A protein surface that mixes charged and nonpolar side chains poses two problems at once: a binder must cover the nonpolar groups, and it must offer partners to the polar groups it strips of water. Our target, a KaiC-like domain-containing protein, presents such a site, with aromatic and aliphatic residues among lysines and carboxylates. We start from a helical minibinder of 74 residues.

Target sequence: MDIKTELEENKTLLLIMPSVNYNDTIVDTLKELSGKSVCYVTLNKTYSSLTELFKKKGIDTSNTVFIDTISKTIKDVPDQTKGCYFISSPGALTEISVAVSKLLNHDFEYLVFDSLTNLLIYQDKDPVAQFLSNLANKIRDTDTKAVFYVLSVKAQDELIKETEMFVDKVVEIKEKEKEGK

Starting binder: SNKRVNVRGATRALRRRLEGKVSMNDIVAILGKVMSEDDMETVSLDDARRQTRKELRGKPDSVIEAFIRIAEQY

Structure prediction before any mutation:
Amino acid sequence: MDIKTELEENKTLLLIMPSVNYNDTIVDTLKELSGKSVCYVTLNKTYSSLTELFKKKGIDTSNTVFIDTISKTIKDVPDQTKGCYFISSPGALTEISVAVSKLLNHDFEYLVFDSLTNLLIYQDKDPVAQFLSNLANKIRDTDTKAVFYVLSVKAQDELIKETEMFVDKVVEIKEKEKEGK
Amino acid sequence: SNKRVNVRGATRALRRRLEGKVSMNDIVAILGKVMSEDDMETVSLDDARRQTRKELRGKPDSVIEAFIRIAEQY
Repeated sequence: MDIKTELEENKTLLLIMPSVNYNDTIVDTLKELSGKSVCYVTLNKTYSSLTELFKKKGIDTSNTVFIDTISKTIKDVPDQTKGCYFISSPGALTEISVAVSKLLNHDFEYLVFDSLTNLLIYQDKDPVAQFLSNLANKIRDTDTKAVFYVLSVKAQDELIKETEMFVDKVVEIKEKEKEGK
Repeated sequence: SNKRVNVRGATRALRRRLEGKVSMNDIVAILGKVMSEDDMETVSLDDARRQTRKELRGKPDSVIEAFIRIAEQY
């Protein structure tokens, strides 16, 4: 509800979340986008882990196509399966950009980028900033609306500041999970 | 015969006209192979029909034929 409403008014969002709320936040976001087409770029969890989590929570991912940047770093997987494109690593910015561009040609309603926090583990800040600027511009040339996840850790303040220049709104999760005791 | 495919238009039409009958995963699997090569190549209709029937195995023939007919318009 909150994310879908924000995306009605803003084409791109930066969503800052506490690490402890991560699983609940990504589940709630996909529930809000139920029935919508989603391009899900994952740099944090594997496709297998995410689909298991979503299935356990009753989320149908048949309209979600994943870009998995992790599985190839730990095991042999094909370049693609139905519902997932596998990228060499989270640091392969060019491969990620190409895969996103290919999927954006299919008129996806939403893109979820999970997460910007992971990019700086594998890449320097200048290439990441250029990648994000190019990606945000590419998304703005389509009808696709995007949410970029960032985990709220103190070391990410510079990334958050730079990303604010490219997104329409920044949303920080602090009290939305009152019922998640 | 061979035709160019307008992926964006085709995807939009398939999602609207076949809502509940095919998924985005189906559409991307079928059309994504067609567009893996740039717009400079045309698509064999026989190959496109074969790929569609492969990916939509288990669906009614009416859904498969509707998919093909809609995609050919784009």

All structures and binding effects here are computed rather than measured, and may be mistaken. Each variant carries mutations in the binder and is compared with the parent sequence, the best design up to that point.

## Variant 1: Asp26Glu + Glu37Asp

Binder Asp26, in helix 2, forms a salt bridge with target Lys82, while loop residue Glu37 has no lasting partner. In the prediction, Asp26Glu + Glu37Asp renders the binder no more or less sticky toward the target. Glu26 rests against Lys82 without the bridge, suggesting that this ion pair is dispensable. The parent sequence stays.

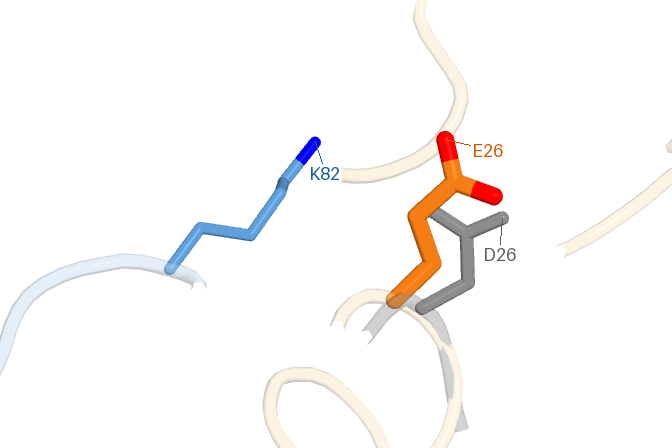
Asp26Glu beside target Lys82, with the old side chain gray, the new one orange and the target residue blue. Dashes in these pictures mark polar contacts in a single prediction; the text goes by what most predictions agree on, which may be fewer bonds.

## Variant 2: Val7Ser + Arg12Tyr

In helix 1, Val7 lies against target Asn105 and His106, and Arg12 pairs with target Asp107 and Asp143. Predicted affinity after Val7Ser + Arg12Tyr is reduced. Ser7 keeps only Asn105, and Tyr12 just grazes Asp107. Lost charge pairing, lost cover for the histidine, or both could be responsible.

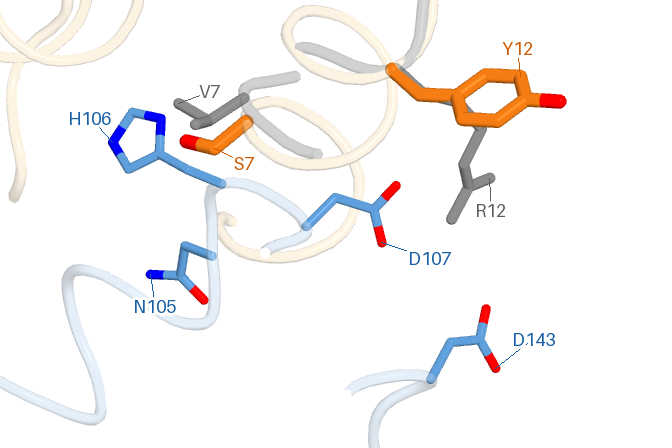
Val7Ser + Arg12Tyr with target Asn105, His106, Asp107 and Asp143.

## Variant 3: Asp26Pro + Ala29Lys

Both positions in helix 2 face target Lys82, which Asp26 bridges and Ala29 brushes. According to the structural model, these mutations greatly decrease binding. No reliable binding arrangement emerges. Proline may disturb the helix, or the new lysine may repel Lys82.

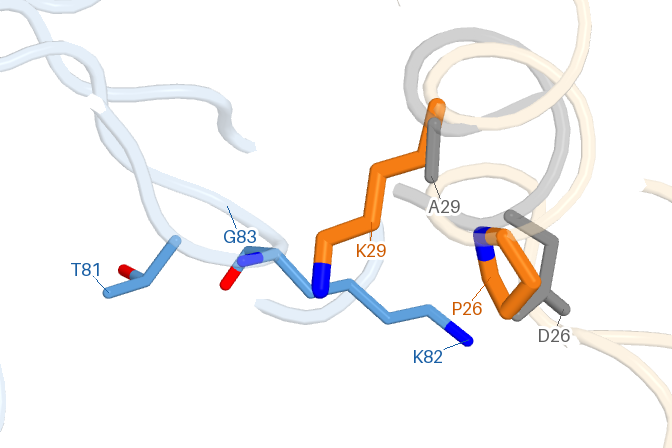
Asp26Pro + Ala29Lys overlaid on the parent's pose, near target Thr81, Lys82 and Gly83.

## Variant 4: Asp26Ser + Leu31Val

Asp26 pairs with target Lys82, and Leu31, further along helix 2, leans on target His106. With Asp26Ser + Leu31Val, the binder is expected to bind about as well as before. Ser26 hydrogen-bonds to Lys82 and Val31 hardly reaches His106, so neither original contact appears essential. The parent sequence is retained.

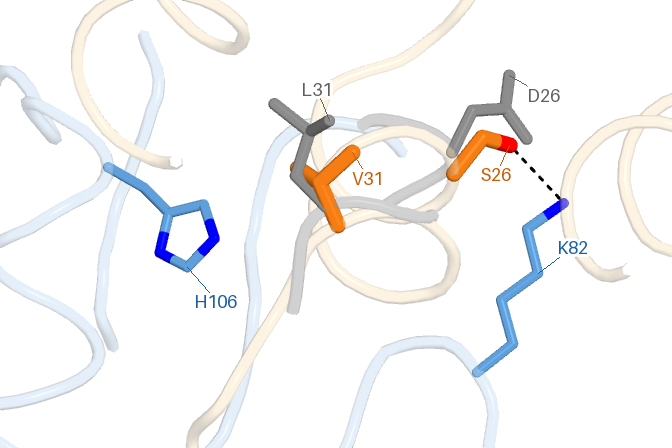
Asp26Ser + Leu31Val with target Lys82 and His106.

## Variant 5: Leu14Ala + Asp26Glu

Leu14, in helix 1, makes no persistent target contact, and Asp26 has its salt bridge to target Lys82. In the model, Leu14Ala + Asp26Glu renders the binder far stickier, and this becomes the parent sequence. Glu26 lies against Lys82. Target Asn105 gains packing from binder Arg8 and a hydrogen bond from the backbone of binder Met40. Since Asp26Glu brings no gain in variant 1, the smaller residue at 14 may help the helices settle, although it is not tested alone.

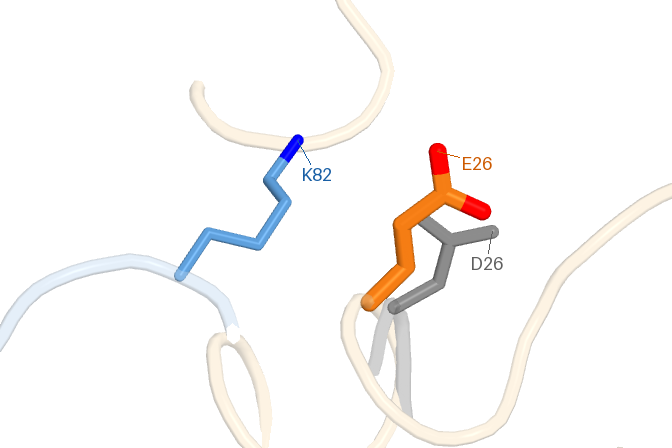
Asp26Glu next to target Lys82.

## Variant 6: Arg12Tyr + Glu26Gln

Arg12 now pairs with target Asp107, and Glu26 rests on target Lys82. Computed affinity after Arg12Tyr + Glu26Gln is sharply reduced. Both new side chains only skim those partners, and binder Glu55 loses its bridge to Lys82. As in variant 2, neutral tyrosine seems a poor match for the acidic patch, though both tests include a second mutation.

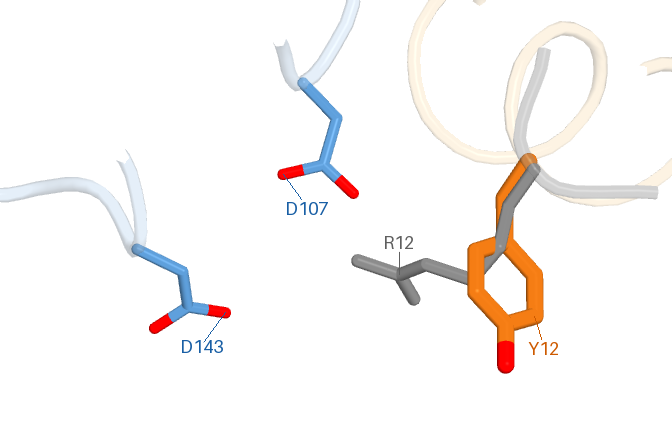
Arg12Tyr with target Asp107 and Asp143.

## Variant 7: Glu26Asp + Ser36Asp

Glu26 touches target Lys82, while loop residue Ser36 hydrogen-bonds through its backbone to target Lys102. According to the model, these mutations leave binding essentially unaffected, and they are not kept. Asp26 restores the salt bridge, again without evident benefit. Asp36 preserves the backbone bond, which needs no side-chain atoms.

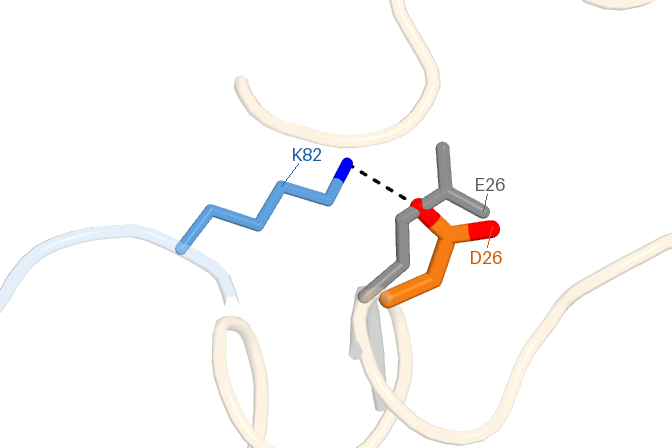
Glu26Asp beside target Lys82.

## Variant 8: Arg15Tyr + Ala29Val

Arg15, in helix 1, bridges to target Glu109 and hydrogen-bonds to the target's Asn63 and Gly35 backbone. Ala29 grazes target Lys82. With Arg15Tyr + Ala29Val, the binder ends up binding far worse in the prediction. It adopts a different pose, with Tyr15 on target Ile70 and Ile74 and Val29 on target Ser19 and Leu151. Losing the arginine's polar network plausibly releases it from the original site.

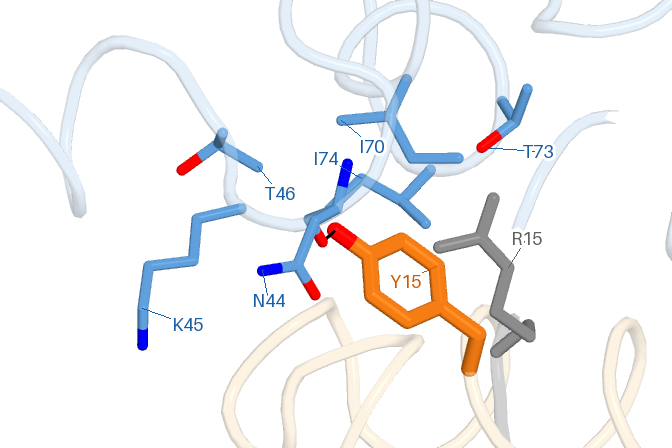
Arg15Tyr near target Ile70, Thr73 and Ile74, with the parent binder overlaid on the variant's pose.

## Variant 9: Arg15Asn + Leu31Gln

Arg15 links target Gly35, Asn63 and Glu109, whereas Leu31 now only brushes target His106. In the calculation, Arg15Asn + Leu31Gln makes the binder much less sticky. The model cannot place it with confidence. Asparagine is probably too short, besides being neutral, to replace arginine, and a polar residue at 31 may add to the cost.

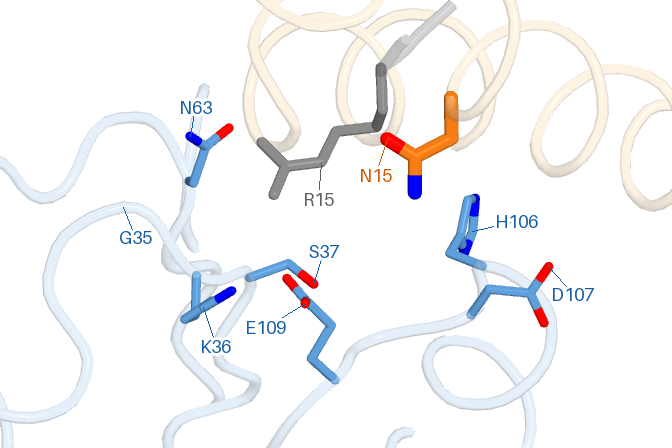
Arg15Asn with target residues including Gly35, Asn63 and Glu109.

## Variant 10: Met24Ser + Val28Asn

From helix 2, Met24 nestles among target Ser37, Asn63, His106 and Phe108, and Val28 among target Val65, Tyr85, His106 and Phe108. Predicted affinity after Met24Ser + Val28Asn is greatly reduced. Ser24 adds a hydrogen bond to Asn63 and Asn28 adds one to Tyr85, but both lose Phe108. Binder Arg15 also lets go of target Asn63 and Glu109. The new hydrogen bonds apparently cannot repay the loss of nonpolar burial.

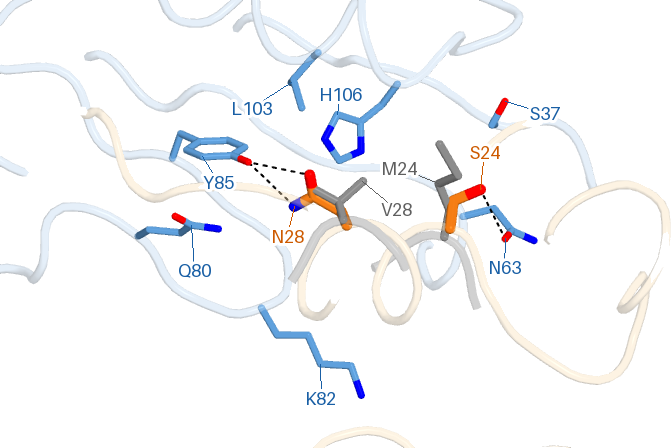
Met24Ser + Val28Asn with target residues including Ser37, Asn63, Tyr85 and His106.

## Variant 11: Val7Ala + Leu31Ile

Val7 sits against target His106, which Leu31 scarcely reaches. According to the structural model, Val7Ala + Leu31Ile strongly decreases binding. Ile31 now meets His106, but Ala7 contacts target Asn105 instead. Hydrogen bonds from binder Arg8 and Met40 to target Leu104 and Asn105, respectively, disappear. Alanine may be too small to seat helix 1, or the branched isoleucine may shift helix 2.

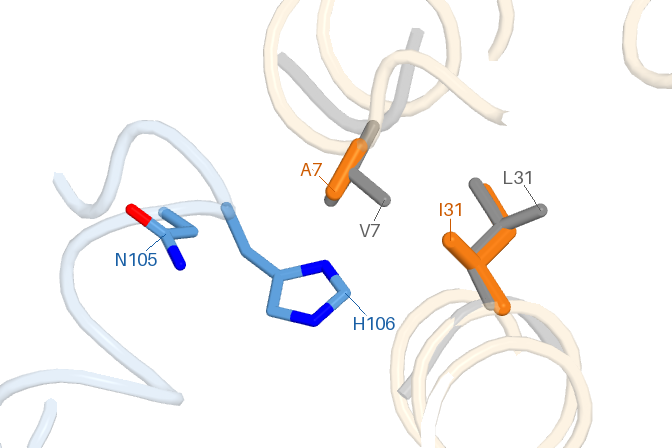
Val7Ala + Leu31Ile with target Asn105 and His106.

## Variant 12: Arg15Phe + Leu31Pro

We return to Arg15, which engages target Gly35, Asn63 and Glu109, and Leu31, at the edge of target His106. With these mutations, the binder is predicted to bind far worse, and no dependable pose is found. Phenylalanine cannot supply arginine's polar bonds, and proline may break helix 2.

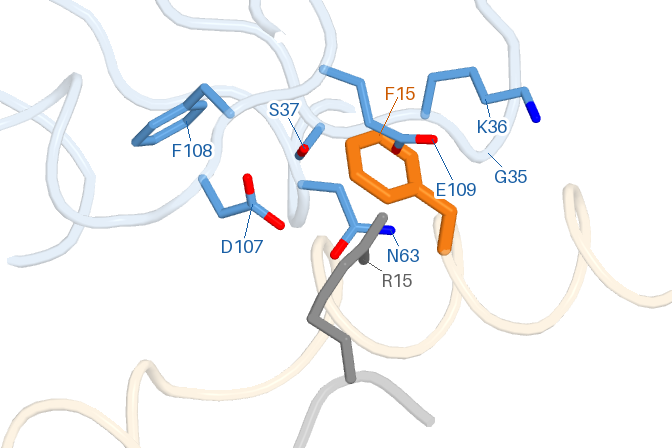
Arg15Phe overlaid on the parent's pose, near target Gly35, Asn63 and Glu109.

## Variant 13: Leu31Tyr + Met35Ala

Leu31 and loop residue Met35 make glancing contacts with target His106 and Lys102, respectively. As modelled, Leu31Tyr + Met35Ala leaves the binder about as sticky as before. Tyr31 still only skims His106, and Ala35 has no regular partner. There is probably little contact to lose here, and the parent sequence stands.

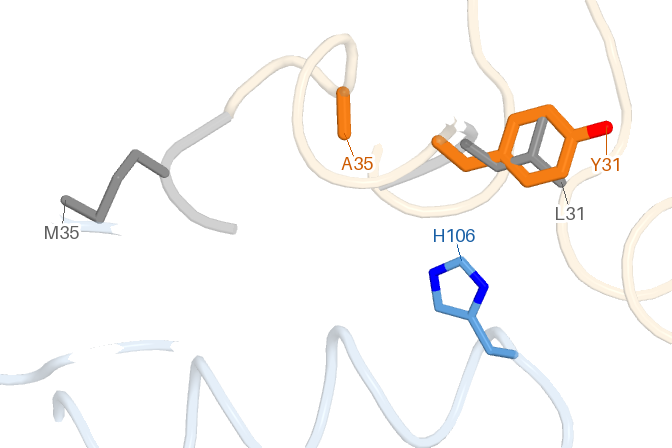
Leu31Tyr + Met35Ala with target His106, the parent binder overlaid on the variant's pose.

## Variant 14: Val7Phe + Met40Thr

Val7 covers target His106. Loop residue Met40 lies on target Lys102 and bonds through its backbone to target Asn105. Expected affinity after Val7Phe + Met40Thr is much reduced. The binder shifts, placing Phe7 on target Ile121 and leaving Thr40 without a stable contact. The ring may be too bulky for valine's place, and losing methionine may loosen the loop.

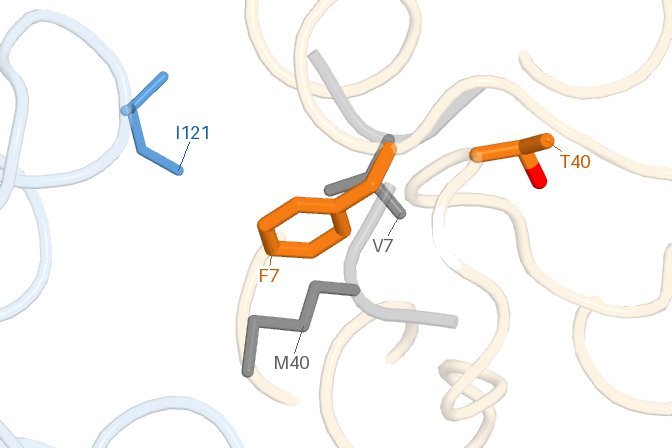
Val7Phe + Met40Thr with target Ile121, the parent binder overlaid on the variant's pose.

## Variant 15: Glu41Asn + Glu55Tyr

Loop residue Glu41 grazes target Asn105, while Glu55, in helix 3, holds target Lys82 by a salt bridge and a backbone hydrogen bond. According to the model, these mutations leave binding about the same, and neither is carried forward. Asn41 hydrogen-bonds to Asn105, and Tyr55 rests on Lys82. Gains and losses may cancel, or all may be small.

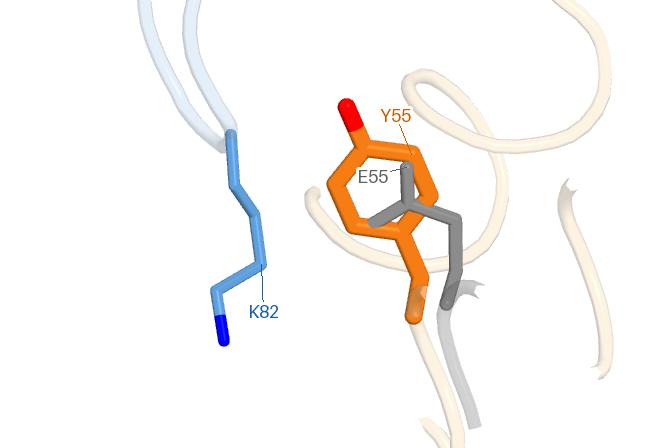
Glu55Tyr beside target Lys82.

## Variant 16: Arg8Ala + Ser36Ile

Arg8, in helix 1, bridges to target Asp107, lies along target Asn105 and hydrogen-bonds to the target's Leu104 backbone. The Ser36 backbone bonds to target Lys102. With Arg8Ala + Ser36Ile, the binder ends up with weaker predicted binding. Ala8 retains only a backbone-to-backbone bond with Asn105, and Ile36 loses Lys102. Either loss could explain the decline.

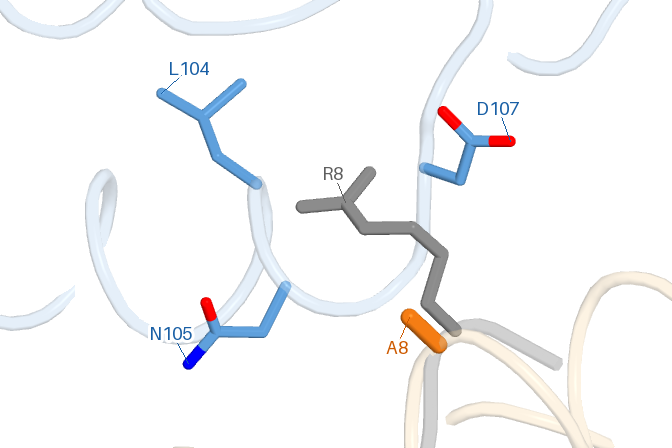
Arg8Ala with target Leu104, Asn105 and Asp107.

## Variant 17: Met24Leu + Glu55Lys

Met24 fits among target Ser37, Asn63, His106 and Phe108, and Glu55 pairs with target Lys82. In the prediction, Met24Leu + Glu55Lys renders the binder far less sticky. Its placement is too uncertain to read contacts. Branched leucine may fit poorly where flexible methionine lies, or Lys55 may repel Lys82.

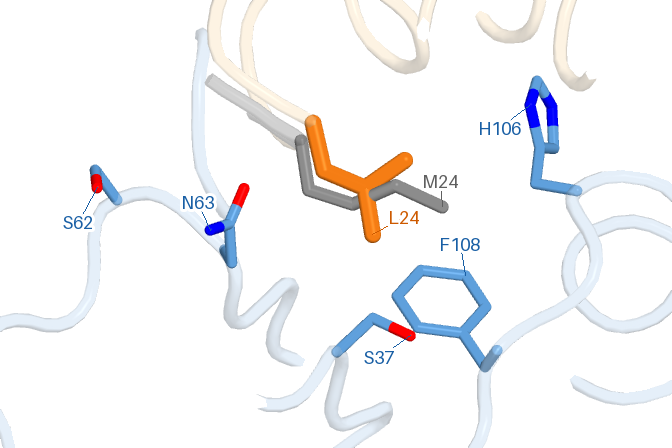
Met24Leu with target Ser37, Ser62, Asn63, His106 and Phe108.

## Variant 18: Glu37Asp + Gly58Lys

Both positions lie in loops: Glu37 brushes target Lys102, and Gly58 has no consistent target contact. Predicted affinity after Glu37Asp + Gly58Lys is improved, making this the parent sequence. Asp37 forms a salt bridge with Lys102, binder Met35 settles on that lysine, and binder Val28 reaches target Leu103. Meanwhile, binder Glu26 and Glu55 give up their packing and salt bridge with target Lys82. The shorter acid may position its charge better, but Glu37Asp brings no gain in variant 1, so the background or Lys58 may matter too.

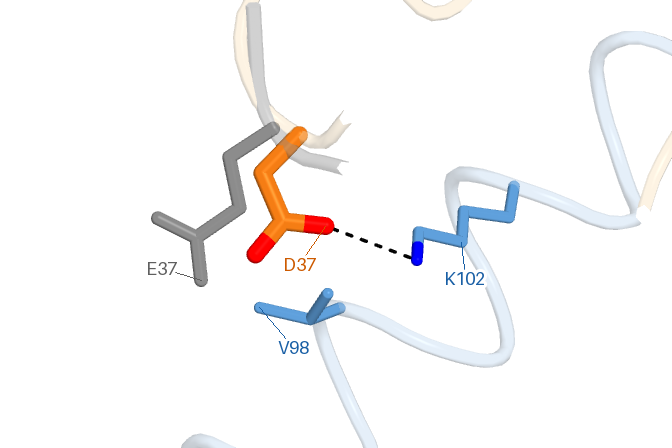
Glu37Asp with target Val98 and Lys102.

## What the target asks of a binder

The best design carries Leu14Ala + Asp26Glu + Glu37Asp + Gly58Lys. Its interface is modelled with confidence, and it is predicted to bind far better than the starting binder.

Final sequence: SNKRVNVRGATRAARRRLEGKVSMNEIVAILGKVMSDDDMETVSLDDARRQTRKELRKKPDSVIEAFIRIAEQY

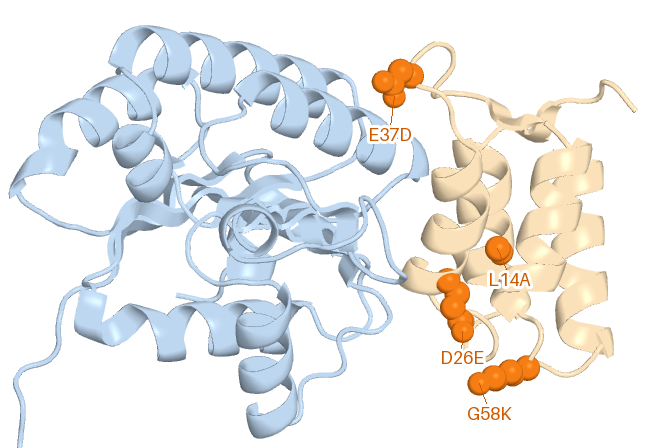
The final complex, with the target pale blue, the binder pale orange and side chains that differ from the start as orange spheres.

Because every variant pairs two mutations, lessons about single positions are inferences. The predictions favor a nonpolar center, with binder Met24 and Val28 against target His106 and Phe108, and a medium-sized nonpolar residue, Val7, also on His106. Beside this center they favor long, positive side chains on helix 1: Arg8 and Arg12 for target Asp107, and Arg15 for target Gly35, Asn63 and Glu109. More tentatively, they favor alanine at binder position 14 and a short acid at 37, facing target Lys102.

Salt bridges to target Lys82 appear optional, and binder position 26 accepts aspartate, glutamate or serine. The predictions disfavor designs that put lysine near target Lys82, proline in helix 2, polar residues at 24 and 28, or a much smaller or larger side chain at 7, as well as those that trade the interface arginines of helix 1 for neutral residues.